# Swapping residues in an antibody Fv against HPr

The target was an HPr family phosphocarrier protein from Enterobacteriaceae: MPTQISYTQDIILPNEHGLHARPATALVKLIKTFTSEIMISNLNGSGDNVNGRSMMKVVALGVKKGHCMRFTATGEDAQQAIETIAKEIENGLGE

The starting Fv, with its heavy chain (HC) and light chain (LC) each numbered sequentially, was: VH: EVQLQQSGAELVKPGASVKLSCTASGFDNDVPFMHWVKQRPEQGLEWIGRILLEGDDIKYDPKFQGKATITADTSSNSAYLQLSSLTSEDTAVYYCSRTGVRMYLKYWGQGTLVTVSA VL: DIQMTQSPSSLSASLGGKVTITCKASQDVYHNLAWYQHKPGKGPRLLIHYASSLQPGIPSRFSGSGSGRDYSFSISNLEPEDIATYYCLQYYYLYTFGGGTKLEIK

Predicted starting complex, target first:
């Protein structure tokens, strides 16, 4: 099997009220613009790795301000996806 | 813009303890891990540990466990590095540093020189 | 813990030239690698994060690349102000600096 390059980055959520429906929607919509598989876990929560395209599962991660999210992307646009996601989270996901 | 102001130089005797401070200002919507980094004369940089200013998430490089104690005071936006049982190997410049939401060390203080001399 | 091996420990190069510094990790760090410039009397200066992402305000003659365990940092068109010590930092699991590379301009 060819080795796929995996991109992993830990990102702290800055949003005062956590990753509630509004910023979660912005994040999921952004993830859907990429072809890579993007998985998210809350390192301050259960650690369960969820599909970033699933709004229900992303909200269920329970990410609060200061929580560390682990993003793992695999696919041809994975590097661009990780960098774009990191920038949008730095900017507060529309908040 | 985040700015990190460190306490002044220290001249201390072997066997004593010292406590260094680092005060952050200018951050907004930030989640602050404060880090401490050591540089001995003519040596490289060594990561000591980090603390989340608003919590109990403290991590150390194993090399510094027992030597270094990192604490924080959220009301003053400050982190502290206490060094115990000082020896000549503790003579160094100590930097504080702070991450943004991405985990690399982005903001740096000016450094504090600690000199351990008999 | 992750070990970082930085090579070479020192370099001497001519103005206008190009130098390359490498860091090898003991395990995959998934691009969680940064490069710093450090001059005496000052705090370290972040140049590159995430293996290849140039910080705002850093000249494009600085570059980084790599994946897995193997990472490289280059300076082209060397200038006198580039005299410094350069460090890699892995930040995937805890934090580990490379041993540093002293750059001199001859």
């Amino acid at each position: 099997m060819p080795t796929q390059i995996s991109y992993t980055q830990d990102i702290i959520l800055p949003n005062e009220h956590g990753l509630h429906a509004r910023p979660a929607t912005a994040l999921v919509k952004l993830i859907k613009t990429f072809t890579s598989e993007i998985m998210i876990s809350n390192l301050n929560g259960s650690g369960d790795n969820v599909n970033g395209r699933s709004m229900m599962k992303v909200v269920a991660l329970g990410v609060k301000k200061g929580h560390c999210m682990r993003f793992t992307a695999t696919g041809e646009d994975a590097q661009q996806a990780i960098e774009t996601i990191a920038k949008e989270i730095e900017n507060g996901l529309g908040e | 813009e985040v700015q990190l102001q460190q306490s002044g130089a220290e001249l201390v005797k072997p066997g004593a303890s010292v406590k260094l401070s680092c005060t952050a200002s200018g951050f907004d919507n930030d989640v602050p891990f404060m880090h401490w980094v050591k540089q001995r004369p003519e040596q490289g940089l060594e990561w000591i540990g980090r603390i989340l200013l608003e919590g109990d998430d403290i991590k150390y490089d194993p090399k510094f466990q027992g030597k270094a104690t990192i604490t924080a005071d959220t009301s003053s936006n400050s982190a502290y590095l206490q060094l115990s049982s000082l020896t000549s190997e503790d003579t160094a410049v100590y930097y504080c540093s702070r991450t943004g939401v991405r985990m690399y060390l982005k903001y740096w203080g000016q450094g504090t020189l600690v000199t351990v001399s008999a | 813990d992750i070990q970082m091996t930085q090579s070479p420990s020192s370099l001497s190069a001519s103005l206008g030239g190009k130098v390359t510094i490498t860091c090898k990790a003991s395990q995959d760090v998934y691009h969680n690698l940064a490069w710093y410039q450090h001059k005496p009397g000052k705090g370290p200066r972040l140049l590159i994060h995430y293996a290849s992402s140039l910080q705002p305000g850093i000249p494009s003659r600085f570059s980084g690349s790599g994946s897995g365990r193997d990472y490289s940092f280059s300076i082209s068109n060397l200038e006198p102000e580039d005299i410094a010590t350069y460090y890699c930092l892995q930040y995937y699991y805890l934090y580990t600096f490379g041993g540093g590379t002293k750059l001199e301009i001859k």

Every structure and effect described here came from computer prediction and scoring of the binding interface, not from measurement.

## HC F33→N

We began in CDR-H1 with HC F33→N, and the design was predicted to bind about as well as the starting Fv. The phenylalanine had rested against I12, on a strand of the target, whereas the small, polar asparagine found no lasting partner. Other binder residues also covered I12, which may explain why the ring could be spared. The starting design remained the running best.

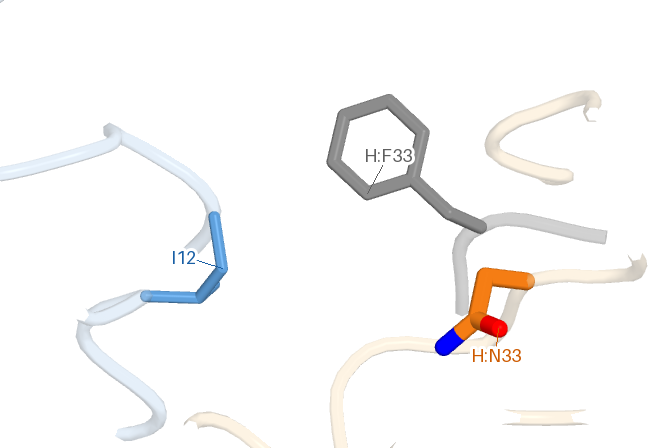
HC F33→N beside target I12, with the old side chain in gray, the new one in orange and the target's residues in blue. Each close-up shows one of several predicted models, with close polar atoms joined by dashes; only those that persist from model to model count as bonds in the text.

## HC D30→N

Staying in CDR-H1, the next step was HC D30→N, which was predicted to bind better. The swap removed a negative charge while keeping nearly the same shape. Neither residue held a contact with the target, and the only gain lay far away, between LC Y50 and target T8. An effect on loop shape or overall charge was possible, but the contacts gave no clear explanation. This design became the running best.

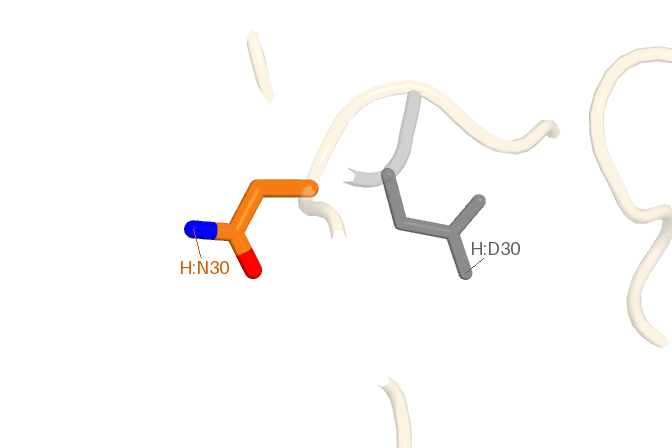
HC D30→N, with no target residue near enough to be drawn.

## HC V101→L

In CDR-H3, HC V101→L was superior by the score. Valine had formed a backbone-to-backbone hydrogen bond with target I12 and touched the target's I11, I12, P14 and E90. Leucine kept all of this except I11, while LC Y50 drew away from target T8 and I82.

Notice that the score improved with no added contacts. Perhaps the longer hydrophobic side chain fitted more snugly between the target's strand and helix. We carried L101 forward along with N30.

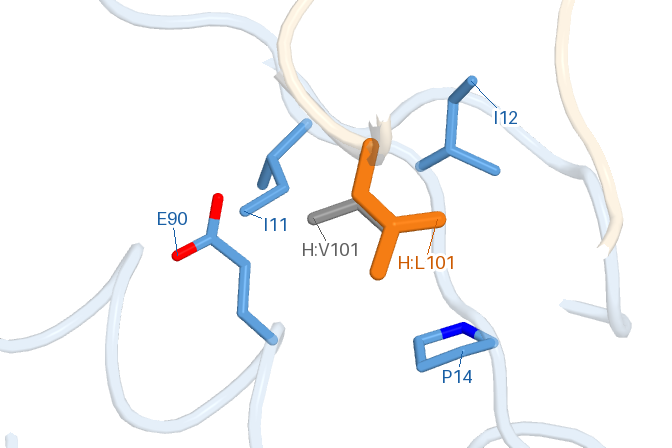
HC V101→L among target I11, I12, P14 and E90.

## HC M103→G

Two residues along, HC M103→G was predicted to bind far worse than the running best. Methionine had lain across the target's strands, touching D10, I12 and C68, and glycine reached none of them. CDR-H2 suffered too: HC L52 left target G66, and HC D57 lost its hydrogen bond to target N44. Removing the side chain probably left a hydrophobic patch uncovered, and glycine may also have loosened the loop. Methionine stayed.

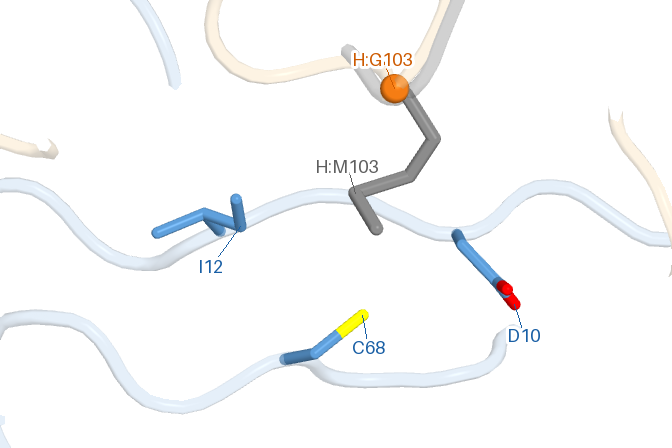
HC M103→G with target D10, I12 and C68.

## LC Y50→F

Over in CDR-L2, LC Y50→F left predicted binding essentially unchanged. Tyrosine had hydrogen-bonded to the backbone of target T8 and leaned on Q9. Lacking the hydroxyl, phenylalanine gave up that bond but touched the target's Y7, T8, Q9 and I82. Elsewhere, HC L101 and R102 picked up target I11, and HC L52 lost G66. It looked like an even trade of a hydrogen bond for packing, and the running best kept its tyrosine.

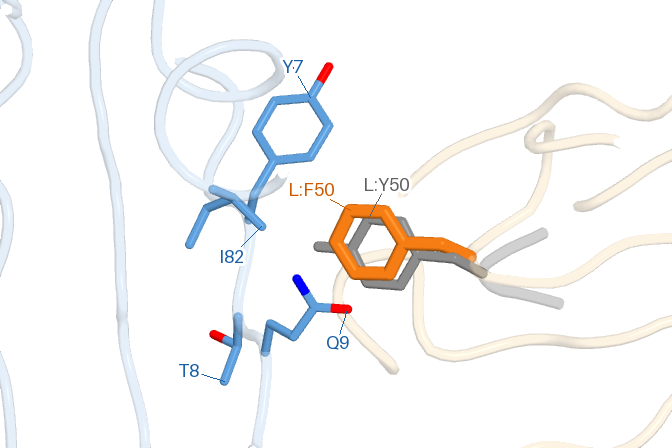
LC Y50→F near target Y7, T8, Q9 and I82.

## HC L52→D

The CDR-H2 swap HC L52→D was inferior by the score, and by a wide margin. Leucine had sat against target G66, and aspartate made no stable contact at all. The changes spread into CDR-H1, where HC V31 came away from the target's I12, K65 and G66, although HC P32 now reached I12.

A glycine offers bare backbone, which a nonpolar side chain can cover easily, while a carboxylate is costly to shield from water. The charge probably unsettled this corner of the interface. We kept leucine.

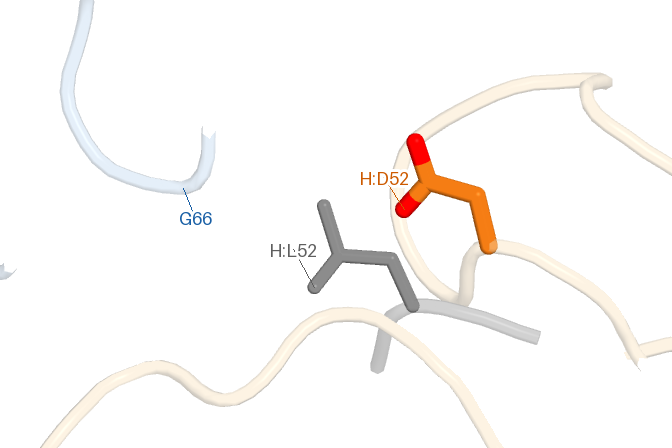
HC L52→D next to target G66.

## LC H31→F

With LC H31→F, in CDR-L1, the design was predicted to bind better. Histidine had touched only Y7 on the target. Phenylalanine held on to Y7 and also reached I5, in the target's N-terminal loop. An isoleucine and a tyrosine present a largely hydrophobic surface, so a larger, less polar ring was plausibly the better match. LC F31 joined HC N30 and L101 in the new running best.

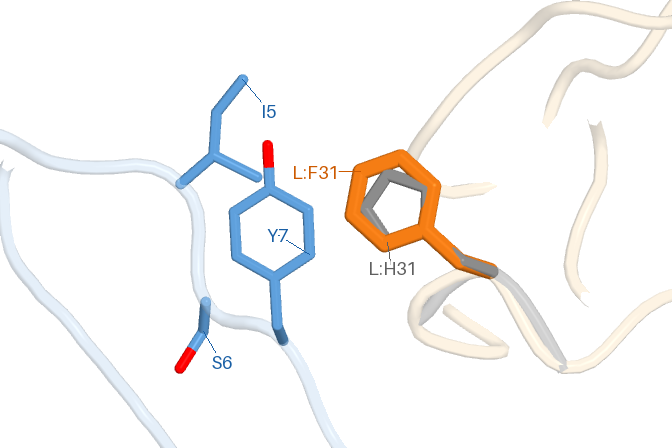
LC H31→F alongside target I5, S6 and Y7.

## HC F33→L

Back in CDR-H1, HC F33→L came out level by the score. Leucine touched target I12 just as phenylalanine had, as one might expect of another hydrophobic side chain. Since asparagine had earlier dropped that contact with no clear penalty, this position seemed to contribute little. The running best did not change.

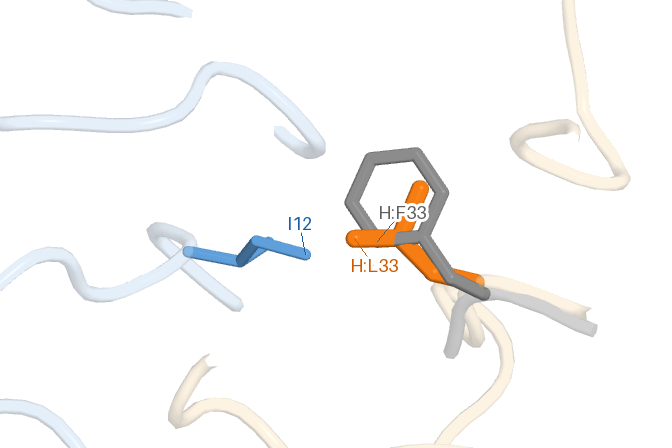
HC F33→L against target I12.

## LC Y30→R

Next came LC Y30→R in CDR-L1, with about the same predicted binding as the running best. Arginine preserved the tyrosine's contacts with target S6 and T8 and added a hydrogen bond to T8. Meanwhile, LC Y50 lost touch with target Q9, and LC Y92 lost a hydrogen bond to target R70. These small, polar target residues apparently accepted either side chain, and the gain and losses may have cancelled. Tyrosine was retained.

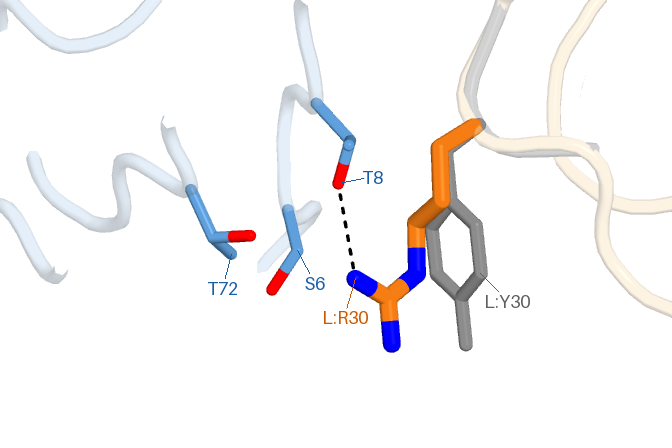
LC Y30→R with target S6, T8 and T72.

## HC M103→Y

Returning to CDR-H3, we found HC M103→Y far inferior by the score. Tyrosine touched the same target residues as methionine, D10, I12 and C68, but the surroundings shifted. HC R102 gained target I11 and A86, and LC Y50 gained I82. On the other side, HC V31 lost target I12, HC L52 lost G66, and the hydrogen bond from HC D57 to N44 broke.

Those CDR-H2 losses had also appeared with glycine. A bulky, rigid ring may have reached the patch only by pushing the binder out of position. The swap was dropped.

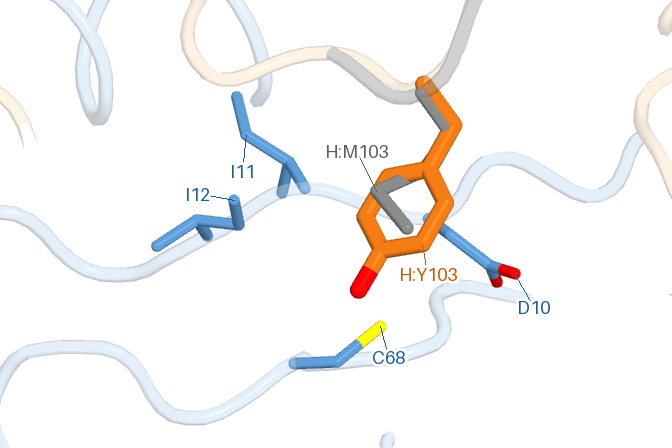
HC M103→Y among target D10, I11, I12 and C68.

## HC M103→L

At the same position, HC M103→L was predicted to bind on a par with the running best. Leucine reproduced methionine's contacts with target D10, I12 and C68, and the only loss was between LC Y50 and target Q9. That suggested the site needed a nonpolar side chain of about this volume, with no special role for sulfur. With nothing gained, methionine remained.

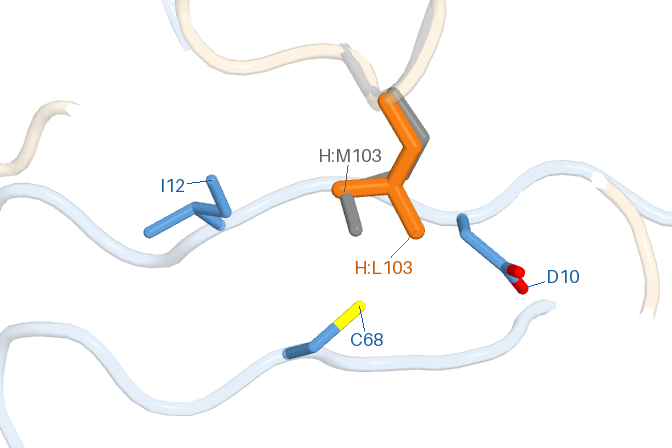
HC M103→L facing target D10, I12 and C68.

## HC M103→I

HC M103→I made no appreciable difference to the score. Isoleucine, which branches close to the backbone, still touched target D10 and I12 but fell short of C68, and LC Y92 lost a hydrogen bond to target R70. So reaching C68 appeared optional. Across the variants here, medium aliphatic side chains were tolerated, while both an empty space and an aromatic ring were costly. The running best stood.

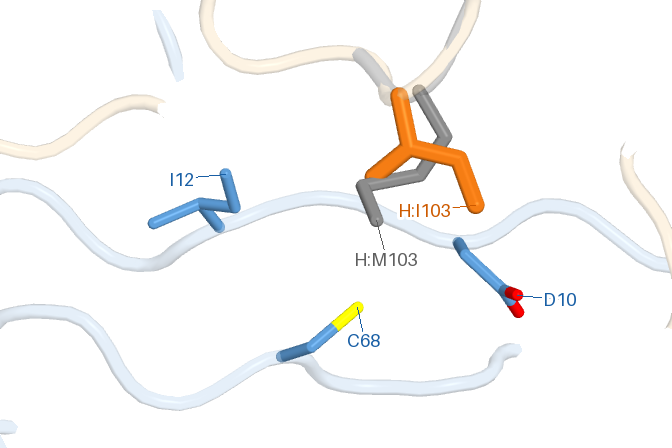
HC M103→I shown with target D10, I12 and C68.

## HC R102→N

Next door in CDR-H3, HC R102→N was predicted to bind worse. In the running best, arginine formed salt bridges with E83 and E90 on the target's helix and also lay against E90. Asparagine made hydrogen bonds to target Q9 and E90 instead. A short, neutral amide could neither span the glutamates nor offset their charge, which was the likely reason for the decline. We kept arginine.

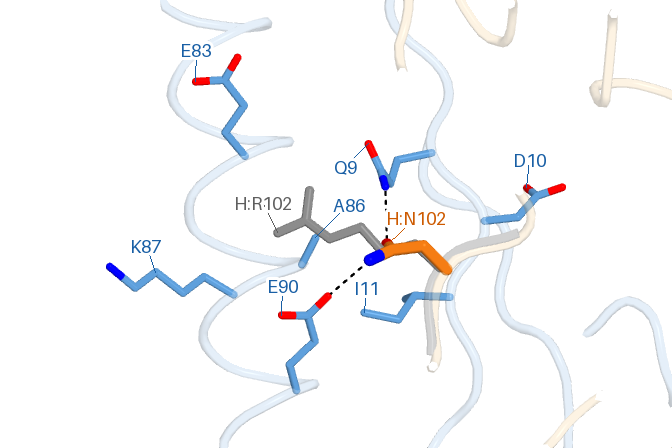
HC R102→N near target Q9, D10, I11, E83, A86, K87 and E90.

## LC Y30→F

By the score, LC Y30→F was neither superior nor inferior. Phenylalanine met target S6 and T8 as tyrosine had, although LC Y50 slipped off target Q9. The hydroxyl had made no hydrogen bond to the target, so there was presumably little to lose by removing it. As with arginine, the position proved tolerant, and the running best was unchanged.

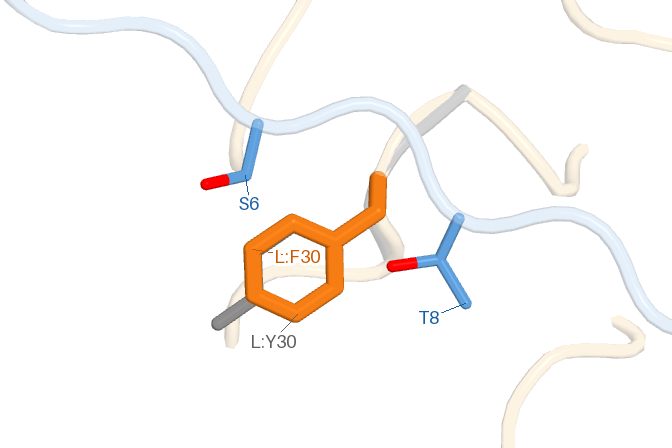
LC Y30→F beside target S6 and T8.

## HC L101→R

The CDR-H3 swap HC L101→R was inferior by the score. Arginine kept the backbone hydrogen bond with target I12 and the contacts with P14 and E90, but no longer packed against I12. It added a hydrogen bond to the backbone of E90, without forming a salt bridge, and HC R102 gained target I11.

Both valine and leucine had covered I12, and a polar bond was probably poor compensation for that hydrophobic fit. Leucine stayed in place.

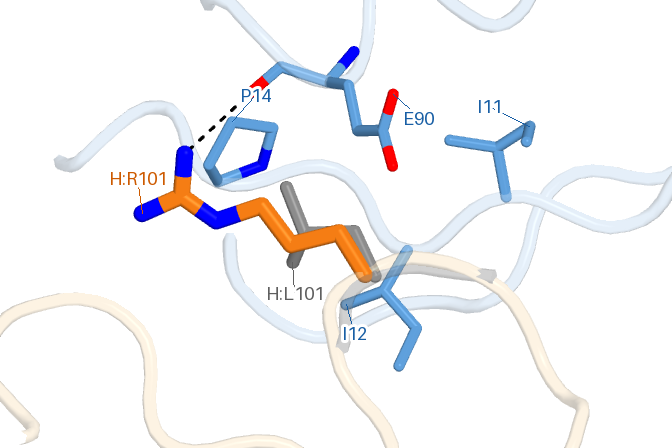
HC L101→R surrounded by target I11, I12, P14 and E90.

## LC Y92→Q

In CDR-L3, LC Y92→Q was predicted to bind much like the running best. Tyrosine had touched target T8 and R70, and hydrogen-bonded to R70 through both its backbone and its side chain. Glutamine retained only the T8 contact and the backbone bond. The ring and hydroxyl therefore seemed to add little, while the backbone bond did not require tyrosine. The swap was not adopted.

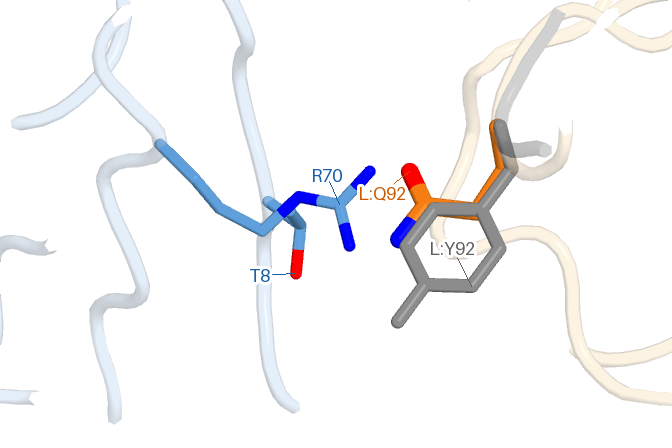
LC Y92→Q with target T8 and R70.

## LC Y50→T

LC Y50→T, in CDR-L2, scored about even with the running best. Threonine gave up tyrosine's hydrogen bond to the target's T8 backbone and its contacts with T8 and Q9, touching Y7 instead. HC L101 and R102 gained target I11, and R102 also reached A86. HC V31 lost target I12, HC L52 lost G66, and HC E54 lost its salt bridge with K65.

The added CDR-H3 contacts may have offset these losses. Like phenylalanine, threonine suggested that the tyrosine's hydrogen bond was dispensable, but it offered no advantage and was not kept.

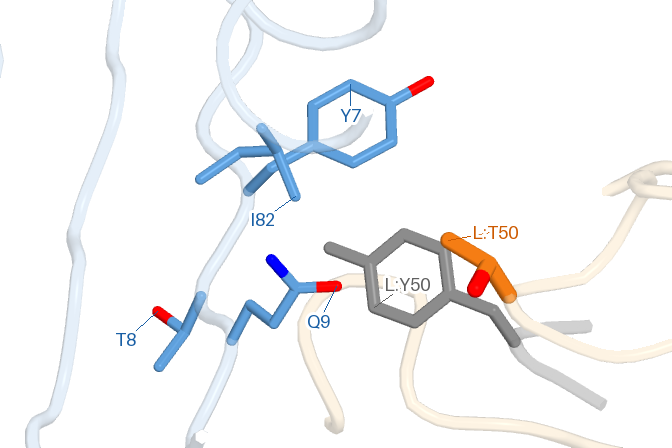
LC Y50→T near target Y7, T8, Q9 and I82.

## The resulting design and the target's preferences

The best design overall carried HC D30→N, HC V101→L and LC H31→F. It was predicted to bind far better than the starting Fv, and its modelled interface was of high confidence.

Its sequence was: VH: EVQLQQSGAELVKPGASVKLSCTASGFDNNVPFMHWVKQRPEQGLEWIGRILLEGDDIKYDPKFQGKATITADTSSNSAYLQLSSLTSEDTAVYYCSRTGLRMYLKYWGQGTLVTVSA VL: DIQMTQSPSSLSASLGGKVTITCKASQDVYFNLAWYQHKPGKGPRLLIHYASSLQPGIPSRFSGSGSGRDYSFSISNLEPEDIATYYCLQYYYLYTFGGGTKLEIK

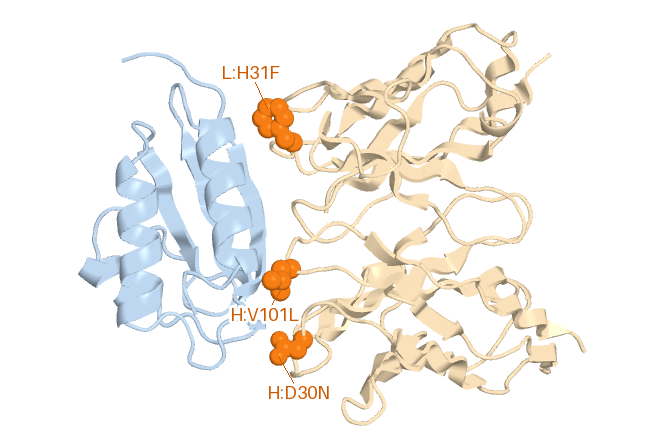
The whole final complex, with the target in pale blue, the binder in pale orange and the side chains that differ from the start as orange spheres.

So what did this target want? The predictions favored a CDR-H3 laid against the strand around target I12, with a backbone hydrogen bond from HC 101. Leucine did best there, ahead of valine and arginine. HC 102 favored a long, positive side chain between target E83 and E90. HC 103 needed a medium nonpolar one, whether methionine, leucine or isoleucine, over target D10 and I12.

Around that core, the predictions favored leucine at HC 52 against target G66, phenylalanine at LC 31 against target I5 and Y7, and, for unclear reasons, asparagine over aspartate at HC 30. HC 33 and LC 30, 50 and 92 tolerated every swap tried without improving.

The swaps to avoid, by these predictions, were glycine or tyrosine at HC 103, a charge at the nonpolar sites HC 52 and 101, and removal of the charge at HC 102. New hydrogen bonds did not by themselves raise the score, and the gains at contacting positions both came from slightly larger hydrophobic side chains.